A binder at this site on 7-cyano-7-deazaguanine synthase from Clostridium kluyveri must cover a chemically mixed surface. Nonpolar and aromatic side chains lie among acids, lysines and histidines, so burying the former means accommodating the charges and hydrogen-bonding groups of the latter. All structures and binding effects described here are computed predictions, and none is measured.

Target sequence: MKKAVVLLSGGLDSTTVLYLAKSQGYEVYAMSFDYGQRHKKEIQCARDVASGTGAADFVLVTTNMNAWGGSALTDNSIKVPEFNEESEKIPVTYVPARNMIFLSYAASYAETIGAYDIFIGVSEVDYSGYVDCRHEFIDSMEKTINLGTVCAVEHKKYIKIHAPFLYKTKSEEIKIGMDLGVKYEKTWTCYNGEEFACGICDSCRLRLEAFKEAGYKDPIKYKGEK

Starting minibinder, 86 residues: GEEEKLIRDARKILERIIEEAKRFGVSFASFVLLFKGKVYFFDLDIEQDEKGKITFELTLQGMKTEEDKRVYNIVLEVAREVVAEQ

In silico complex, binder last:
């Protein structure tokens, strides 16, 4: 049984990728991060999803990336904006170099456990909105990892980074996830909410629109719902 | 029907992957396709020479049945066509 490291945030994309990896027969090792984000509900969602899908291990990496701020997600002085689908600027929710840091930890974990496949949950919307979700970045990280790990350099056991939904819309991803049996009620994507998702941040609006386009009701609870 | 949708979906994804290979030197991609309610997971390994000529290796993970092989061959032919059109 092949081992895989899955970067598991507890959100829609990372959970779908975890189910995909499980469906392909991988023994999954889930890695989540507490990087000082404002709202940590997603970490518990990640833990619950990993347990519920029978992941072989769940590792929570704690970092102090909030020590320098620079994002609405790690700096309380920066407001999480309402959704604006016409914006072409890098959003304030961008966390500087986050996926570079996460993939570096994933590579170390992969080498430690003898995994040669790393899965990251990114979709087409993330591709266009975040520089650390673009294919050219992910491909360069893979090449870098294979130049800097003993498993690759000395043993020719090369690590691959899978971003299987990179060219899929979130609605296409949700359709695939439903076929995989993903329990989307156990996921969390809201930047603001605690008990109920706010329904107005970029993440909530994109998620709600994607479920509607896919023909499903989003199973998480939003503010103003009973 | 189903095969026509598979070809259309595969072409859309493969055109984008090959474009990324040409523009940015992307050398590996994985992607997912649906066919008759089953999820198919592919790896595409890509090489590009100094003249910009692309060659590739397509792998379908977990290929077992004759239907899996048929899906693989359909997607492989689409990949060959996309690369040839470059």
């Amino acid at each position: 049984m092949k081992k895989a490291v899955v970067l598991l945030s507890g959100g829609l994309d990372s959970t779908t990728v975890l189910y995909l990896a499980k469906s392909q027969g991988y023994e999954v090792y889930a890695m989540s991060f507490d990087y000082g984000q404002r709202h940590k509900k997603e970490i518990q969602c990640a833990r619950d999803v990993a347990s519920g899908t029978g992941a072989a291990d769940f590792v929570l990496v704690t970092t102090n990336m909030n020590a320098w701020g620079g994002s609405a997600l790690t700096d309380n002085s920066i407001k999480v904006p309402e959704f604006n689908e016409e914006s072409e600027k890098i959003p304030v929710t961008y966390v500087p170099a986050r996926n570079m840091i996460f993939l570096s930890y994933a590579a170390s974990y992969a080498e430690t456990i003898g995994a040669y496949d790393i899965f990251i949950g990114v979709s087409e919307v993330d591709y266009s909105g975040y520089v650390d979700c673009r294919h050219e970045f992910i491909d360069s990280m893979e090449k870098t990892i294979n130049l800097g790990t003993v498993c690759a350099v000395e043993h020719k056991k090369y690590i691959k980074i899978h971003a299987p939904f990179l060219y899929k819309t979130k609605s296409e991803e949700i359709k695939i996830g439903m076929d995989l049996g993903v329990k989307y009620e156990k996921t969390w994507t809201c930047y603001n909410g605690e008990e109920f998702a706010c329904g107005i941040c970029d993440s909530c609006r994109l998620r709600l629109e994607a479920f509607k386009e896919a023909g499903y009701k989003d199973p998480i609870k939003y503010k103003g719902e009973k | 029907g189903e095969e026509e949708k598979l070809i259309r979906d595969a072409r859309k994804i493969l055109e984008r992957i090959i474009e990324e290979a040409k523009r940015f030197g992307v050398s590996f991609a994985s992607f997912v396709l649906l066919f008759k309610g089953k999820v198919y997971f592919f790896d595409l390994d890509i090489e590009q020479d100094e003249k910009g000529k692309i060659t590739f290796e397509l792998t379908l993970q977990g290929m077992k049945t004759e239907e899996d092989k048929r899906v693989y061959n359909i997607v492989l032919e689409v990949a060959r066509e996309v690369v040839a059109e470059q």

Round 1 introduces Phe28Asp in the binder's first strand, and predicted binding is essentially unchanged. The phenyl ring lies against target Glu142, Lys160 and His162. Aspartate gives up that packing and sits near the like charges of target Asp139 and Glu142, although the backbone hydrogen bond to target His135 survives. The contacts do not explain this tolerance, and the starting design remains the incumbent.

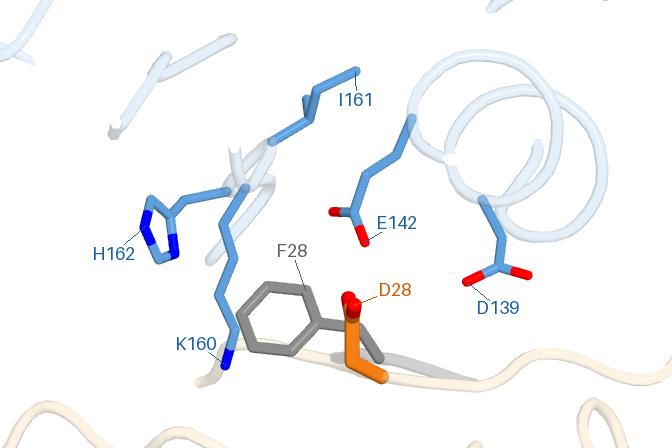
Phe28Asp beside target Asp139, Glu142, Lys160 and His162, with the old side chain in gray, the new one in orange and target residues in blue. Throughout, dashed lines are the polar contacts of just the one model drawn; the discussion ignores those that don't recur across predictions.

In round 2, Ser30Ala in the same strand is predicted to destabilize the complex greatly. Serine rests against target His162 and hydrogen-bonds to it, whereas the alanine variant cannot be placed reliably on the target. The particular fit of this small polar side chain appears to matter, and serine stays.

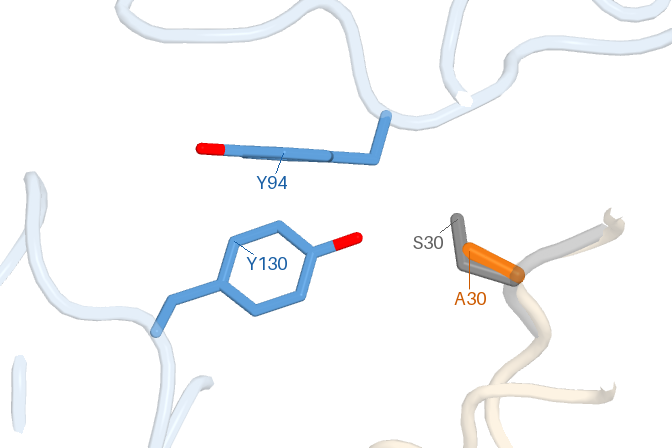
Ser30Ala with target Tyr94 and Tyr130, the old binder superimposed on the new pose.

Phe41Ser, in the second strand, leaves expected affinity about level in round 3. Phenylalanine occupies a largely nonpolar patch formed by target Leu20, Gln24, Phe119, His162 and Pro164. Serine reaches only Gln24, with which it forms a hydrogen bond. It is unclear why losing so much packing costs so little. The replacement is not carried forward.

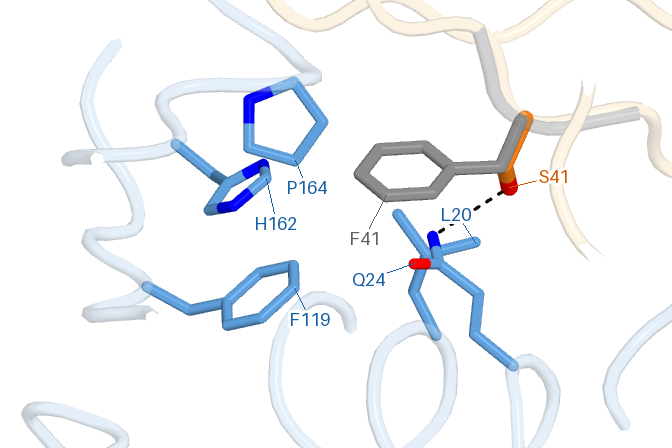
Phe41Ser among target Leu20, Gln24, Phe119, His162 and Pro164.

Round 4 pairs Arg16Asn with Ile17Tyr in the first helix, and the design is predicted to bind worse, though with some doubt. Asparagine still touches target Tyr167 but cannot reproduce arginine's salt bridge to target Glu124. The new tyrosine keeps isoleucine's contact with Tyr167 and also reaches target His135, while binder Lys12 loses its salt bridge to target Glu172. Lost charge pairing may outweigh the added packing, but the replacements cannot be judged separately. Neither is kept.

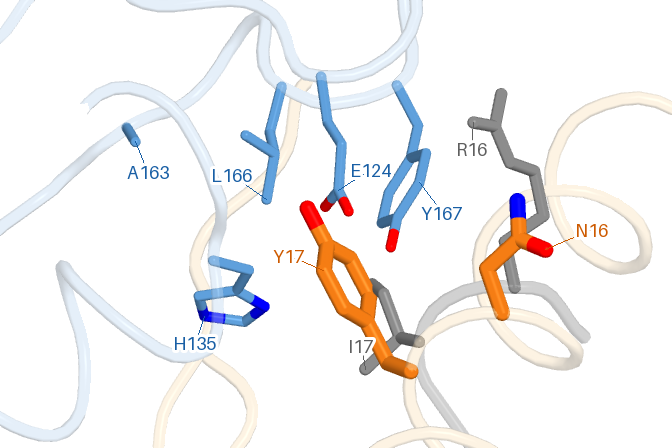
Arg16Asn and Ile17Tyr near target Glu124, His135 and Tyr167.

With Ser30Lys in round 5, the design is much less likely to bind, by the model. No dependable bound arrangement emerges. A long, charged side chain plausibly cannot fit where serine meets target His162, and the incumbent stands.

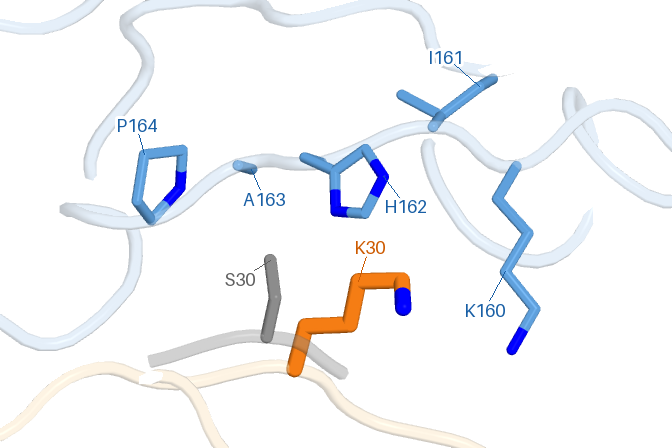
Ser30Lys alongside the target segment from Lys160 to Pro164.

Round 6 tests Phe31Met in the first strand, which is predicted to weaken binding sharply. Either side chain only grazes target Pro164, so direct contact explains little. Elsewhere, binder Ser27 and the Phe28 backbone lose hydrogen bonds to target Asp139, as does binder Glu20 to target Tyr127. The rigid ring may support the binder conformation that positions these groups. Phenylalanine is retained.

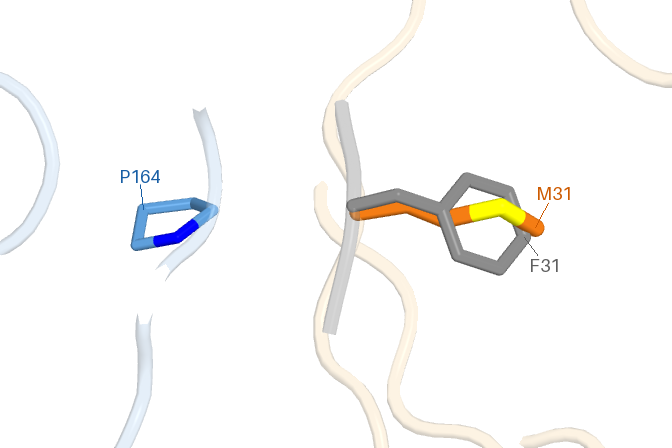
Phe31Met with target Pro164.

Ser30Thr, in round 7, is expected to reduce affinity severely. Threonine retains a hydroxyl that could in principle bond to target His162, yet the model finds no trustworthy placement for the binder. Taken with alanine and lysine, this suggests that the position needs both a hydroxyl and a small, unbranched shape. The incumbent is unchanged.

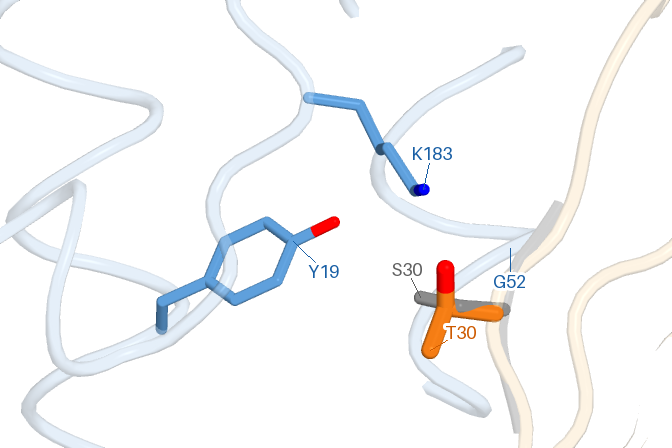
Ser30Thr with target Tyr19, Gly52 and Lys183, the old binder superimposed on the new pose.

Round 8 places Glu20Met in the first helix, with no appreciable change in predicted binding. Glutamate hydrogen-bonds to target Tyr127 and leans on Tyr167, while methionine lies against target His135 and Glu136 instead. One set of contacts may roughly compensate for the other, and glutamate stays.

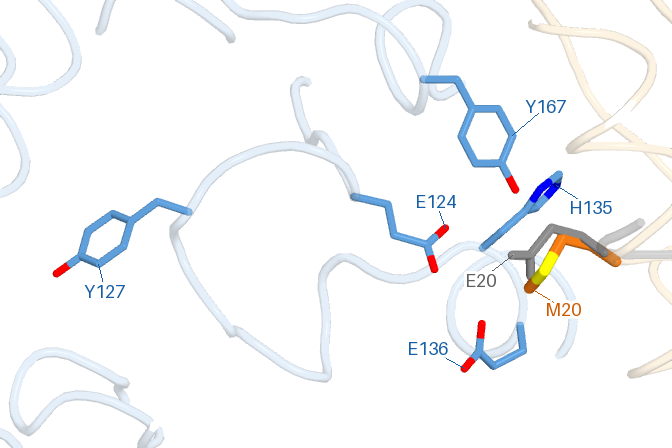
Glu20Met amid target Glu124, Tyr127, His135, Glu136 and Tyr167.

In round 9, Phe24Ala and Val26Gly together are predicted to destabilize the complex markedly. At the end of the first helix, alanine loses phenylalanine's contact with target Glu136. In the following loop, valine covers target His135 and Asp139, whereas glycine scarcely reaches Asp139. Backbone hydrogen bonds from binder Gly25 to target Lys143 and from binder Ser27 to target Asp139 also disappear, although binder Arg23 gains a salt bridge to Glu136. Reduced packing and a more flexible loop could both contribute, and the pair is discarded.

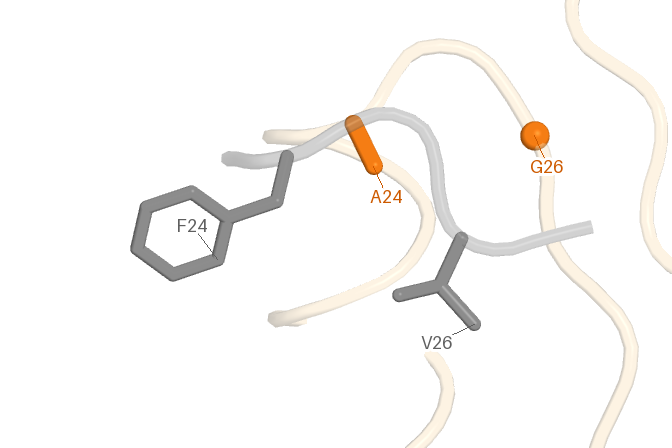
Phe24Ala and Val26Gly, with the old binder superimposed on the new pose.

The round 10 design, carrying Val32Phe in the first strand, is predicted to bind far worse. Valine nestles against target Leu20 while its backbone hydrogen-bonds to target Lys168. With phenylalanine the bound geometry becomes uncertain, perhaps because the ring is too bulky to let the strand approach. Valine remains.

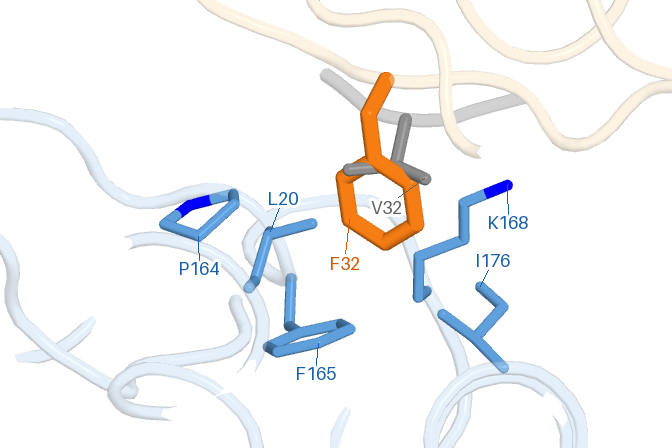
Val32Phe near target Leu20, Phe165, Lys168 and Ile176.

Round 11 combines Phe24His with Gln61Met, and the pair is predicted to strengthen binding. Histidine preserves ring packing against target Glu136 and adds a hydrogen bond to it, which a phenyl group cannot supply. In a binder loop, methionine gives up glutamine's hydrogen bonds to target Lys2 and Tyr26 and only brushes that region. A polar ring beside an acid is a plausible source of the gain, but neither replacement is tested alone. Both enter the new incumbent.

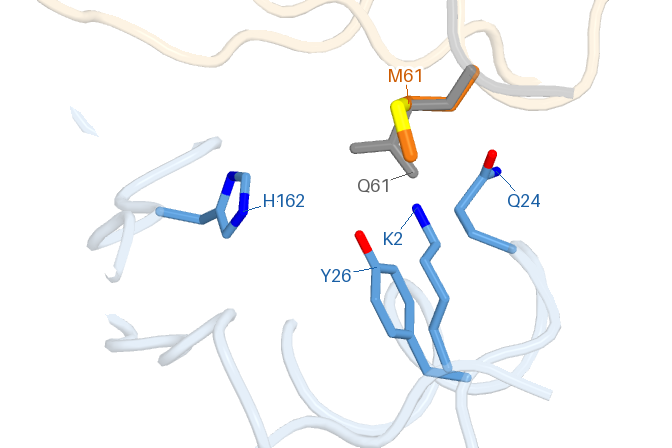
Gln61Met with target Lys2, Gln24, Tyr26 and His162.

Lys12Arg, in the first helix, is expected to enhance affinity slightly in round 12. Arginine maintains lysine's salt bridge to target Glu172 and adds a hydrogen bond to the backbone of target Tyr167. Its broad guanidinium group can serve several acceptors, which may offset the nearby positive charge of target Lys168. Binder Glu20 also recovers its bond to target Tyr127, lost in the preceding round. This design becomes the incumbent.

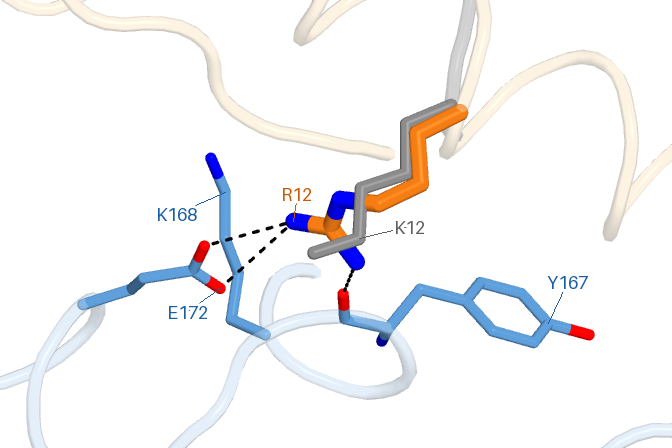
Lys12Arg beside target Tyr167, Lys168 and Glu172.

Round 13 brings Val26Glu and Ala29Leu, making the design less likely to bind, by the model. Glutamate trades valine's packing against target His135 and Asp139 for a salt bridge to target Lys143. In the first strand, leucine reaches target His135, Leu166 and Tyr167, where alanine only skims His135. Meanwhile, binder Arg16 loses its salt bridge to target Glu124, and binder Gly25 its backbone bond to Lys143. The new contacts may come at the cost of displacing established ones. Neither replacement is adopted.

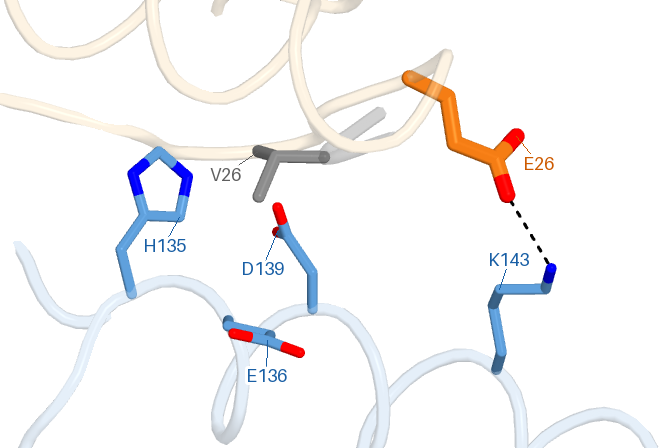
Val26Glu near target His135, Glu136, Asp139 and Lys143.

In round 14, Asp43Glu in the second strand is predicted to stabilize the complex slightly. The longer acid keeps the salt bridge to target Lys160 and now rests against target His162. That packing may compensate for its proximity to target Asp117 and for the lost salt bridge between binder Asp45 and Lys160. The replacement is kept.

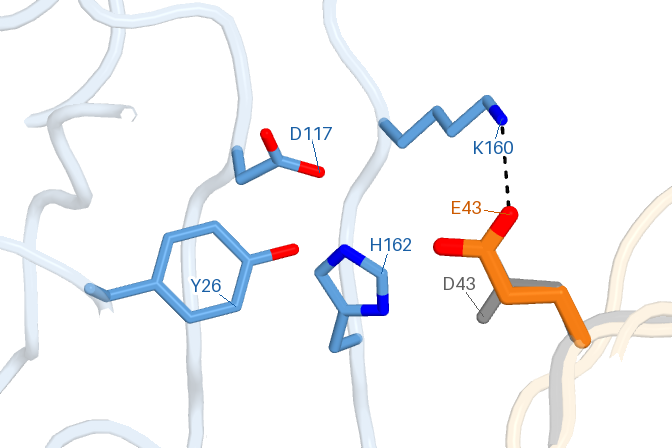
Asp43Glu with target Tyr26, Asp117, Lys160 and His162.

The best design overall carries Lys12Arg, Phe24His, Asp43Glu and Gln61Met. It is predicted to bind far better than the starting design, and its interface is modelled with confidence.

Final sequence: GEEEKLIRDARRILERIIEEAKRHGVSFASFVLLFKGKVYFFELDIEQDEKGKITFELTLMGMKTEEDKRVYNIVLEVAREVVAEQ

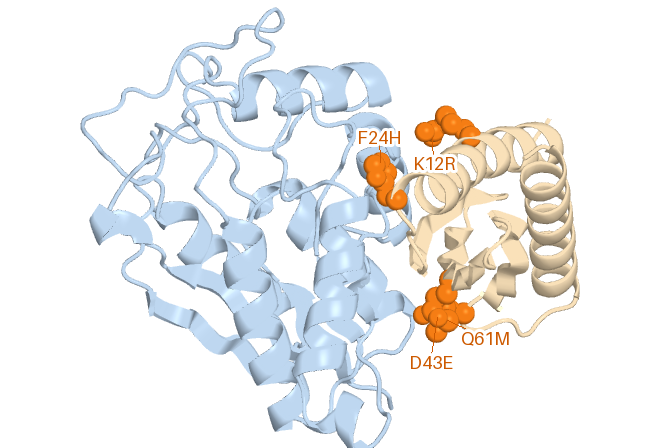
The whole final complex, with the target in pale blue, the binder in pale orange and side chains that differ from the start as orange spheres.

Against this target, the predictions favor a closely fitted first strand, with serine at binder position 30 against target His162, compact valine at 32 against target Leu20, Phe165 and Ile176, and phenylalanine at 31, possibly as structural support. They also favor retaining Val26 in the preceding loop, whose backbone bonds to target Asp139 and Lys143, although that valine is only replaced alongside other residues. Around this center, the preferred side chains complement the target's charges: arginine at binder positions 12 and probably 16 for target Glu172 and Glu124, glutamate at 43 for target Lys160, and histidine at 24 for target Glu136, the last tested only with Met61.

Binder positions 20, 28 and 41 tolerate the replacements tried despite their contacts. The changes to avoid, by the model, are loss of the hydroxyl or added bulk at 30, methionine at 31, a large ring at 32, shrinking 24 and 26 together, and added contacts that displace existing salt bridges or backbone hydrogen bonds.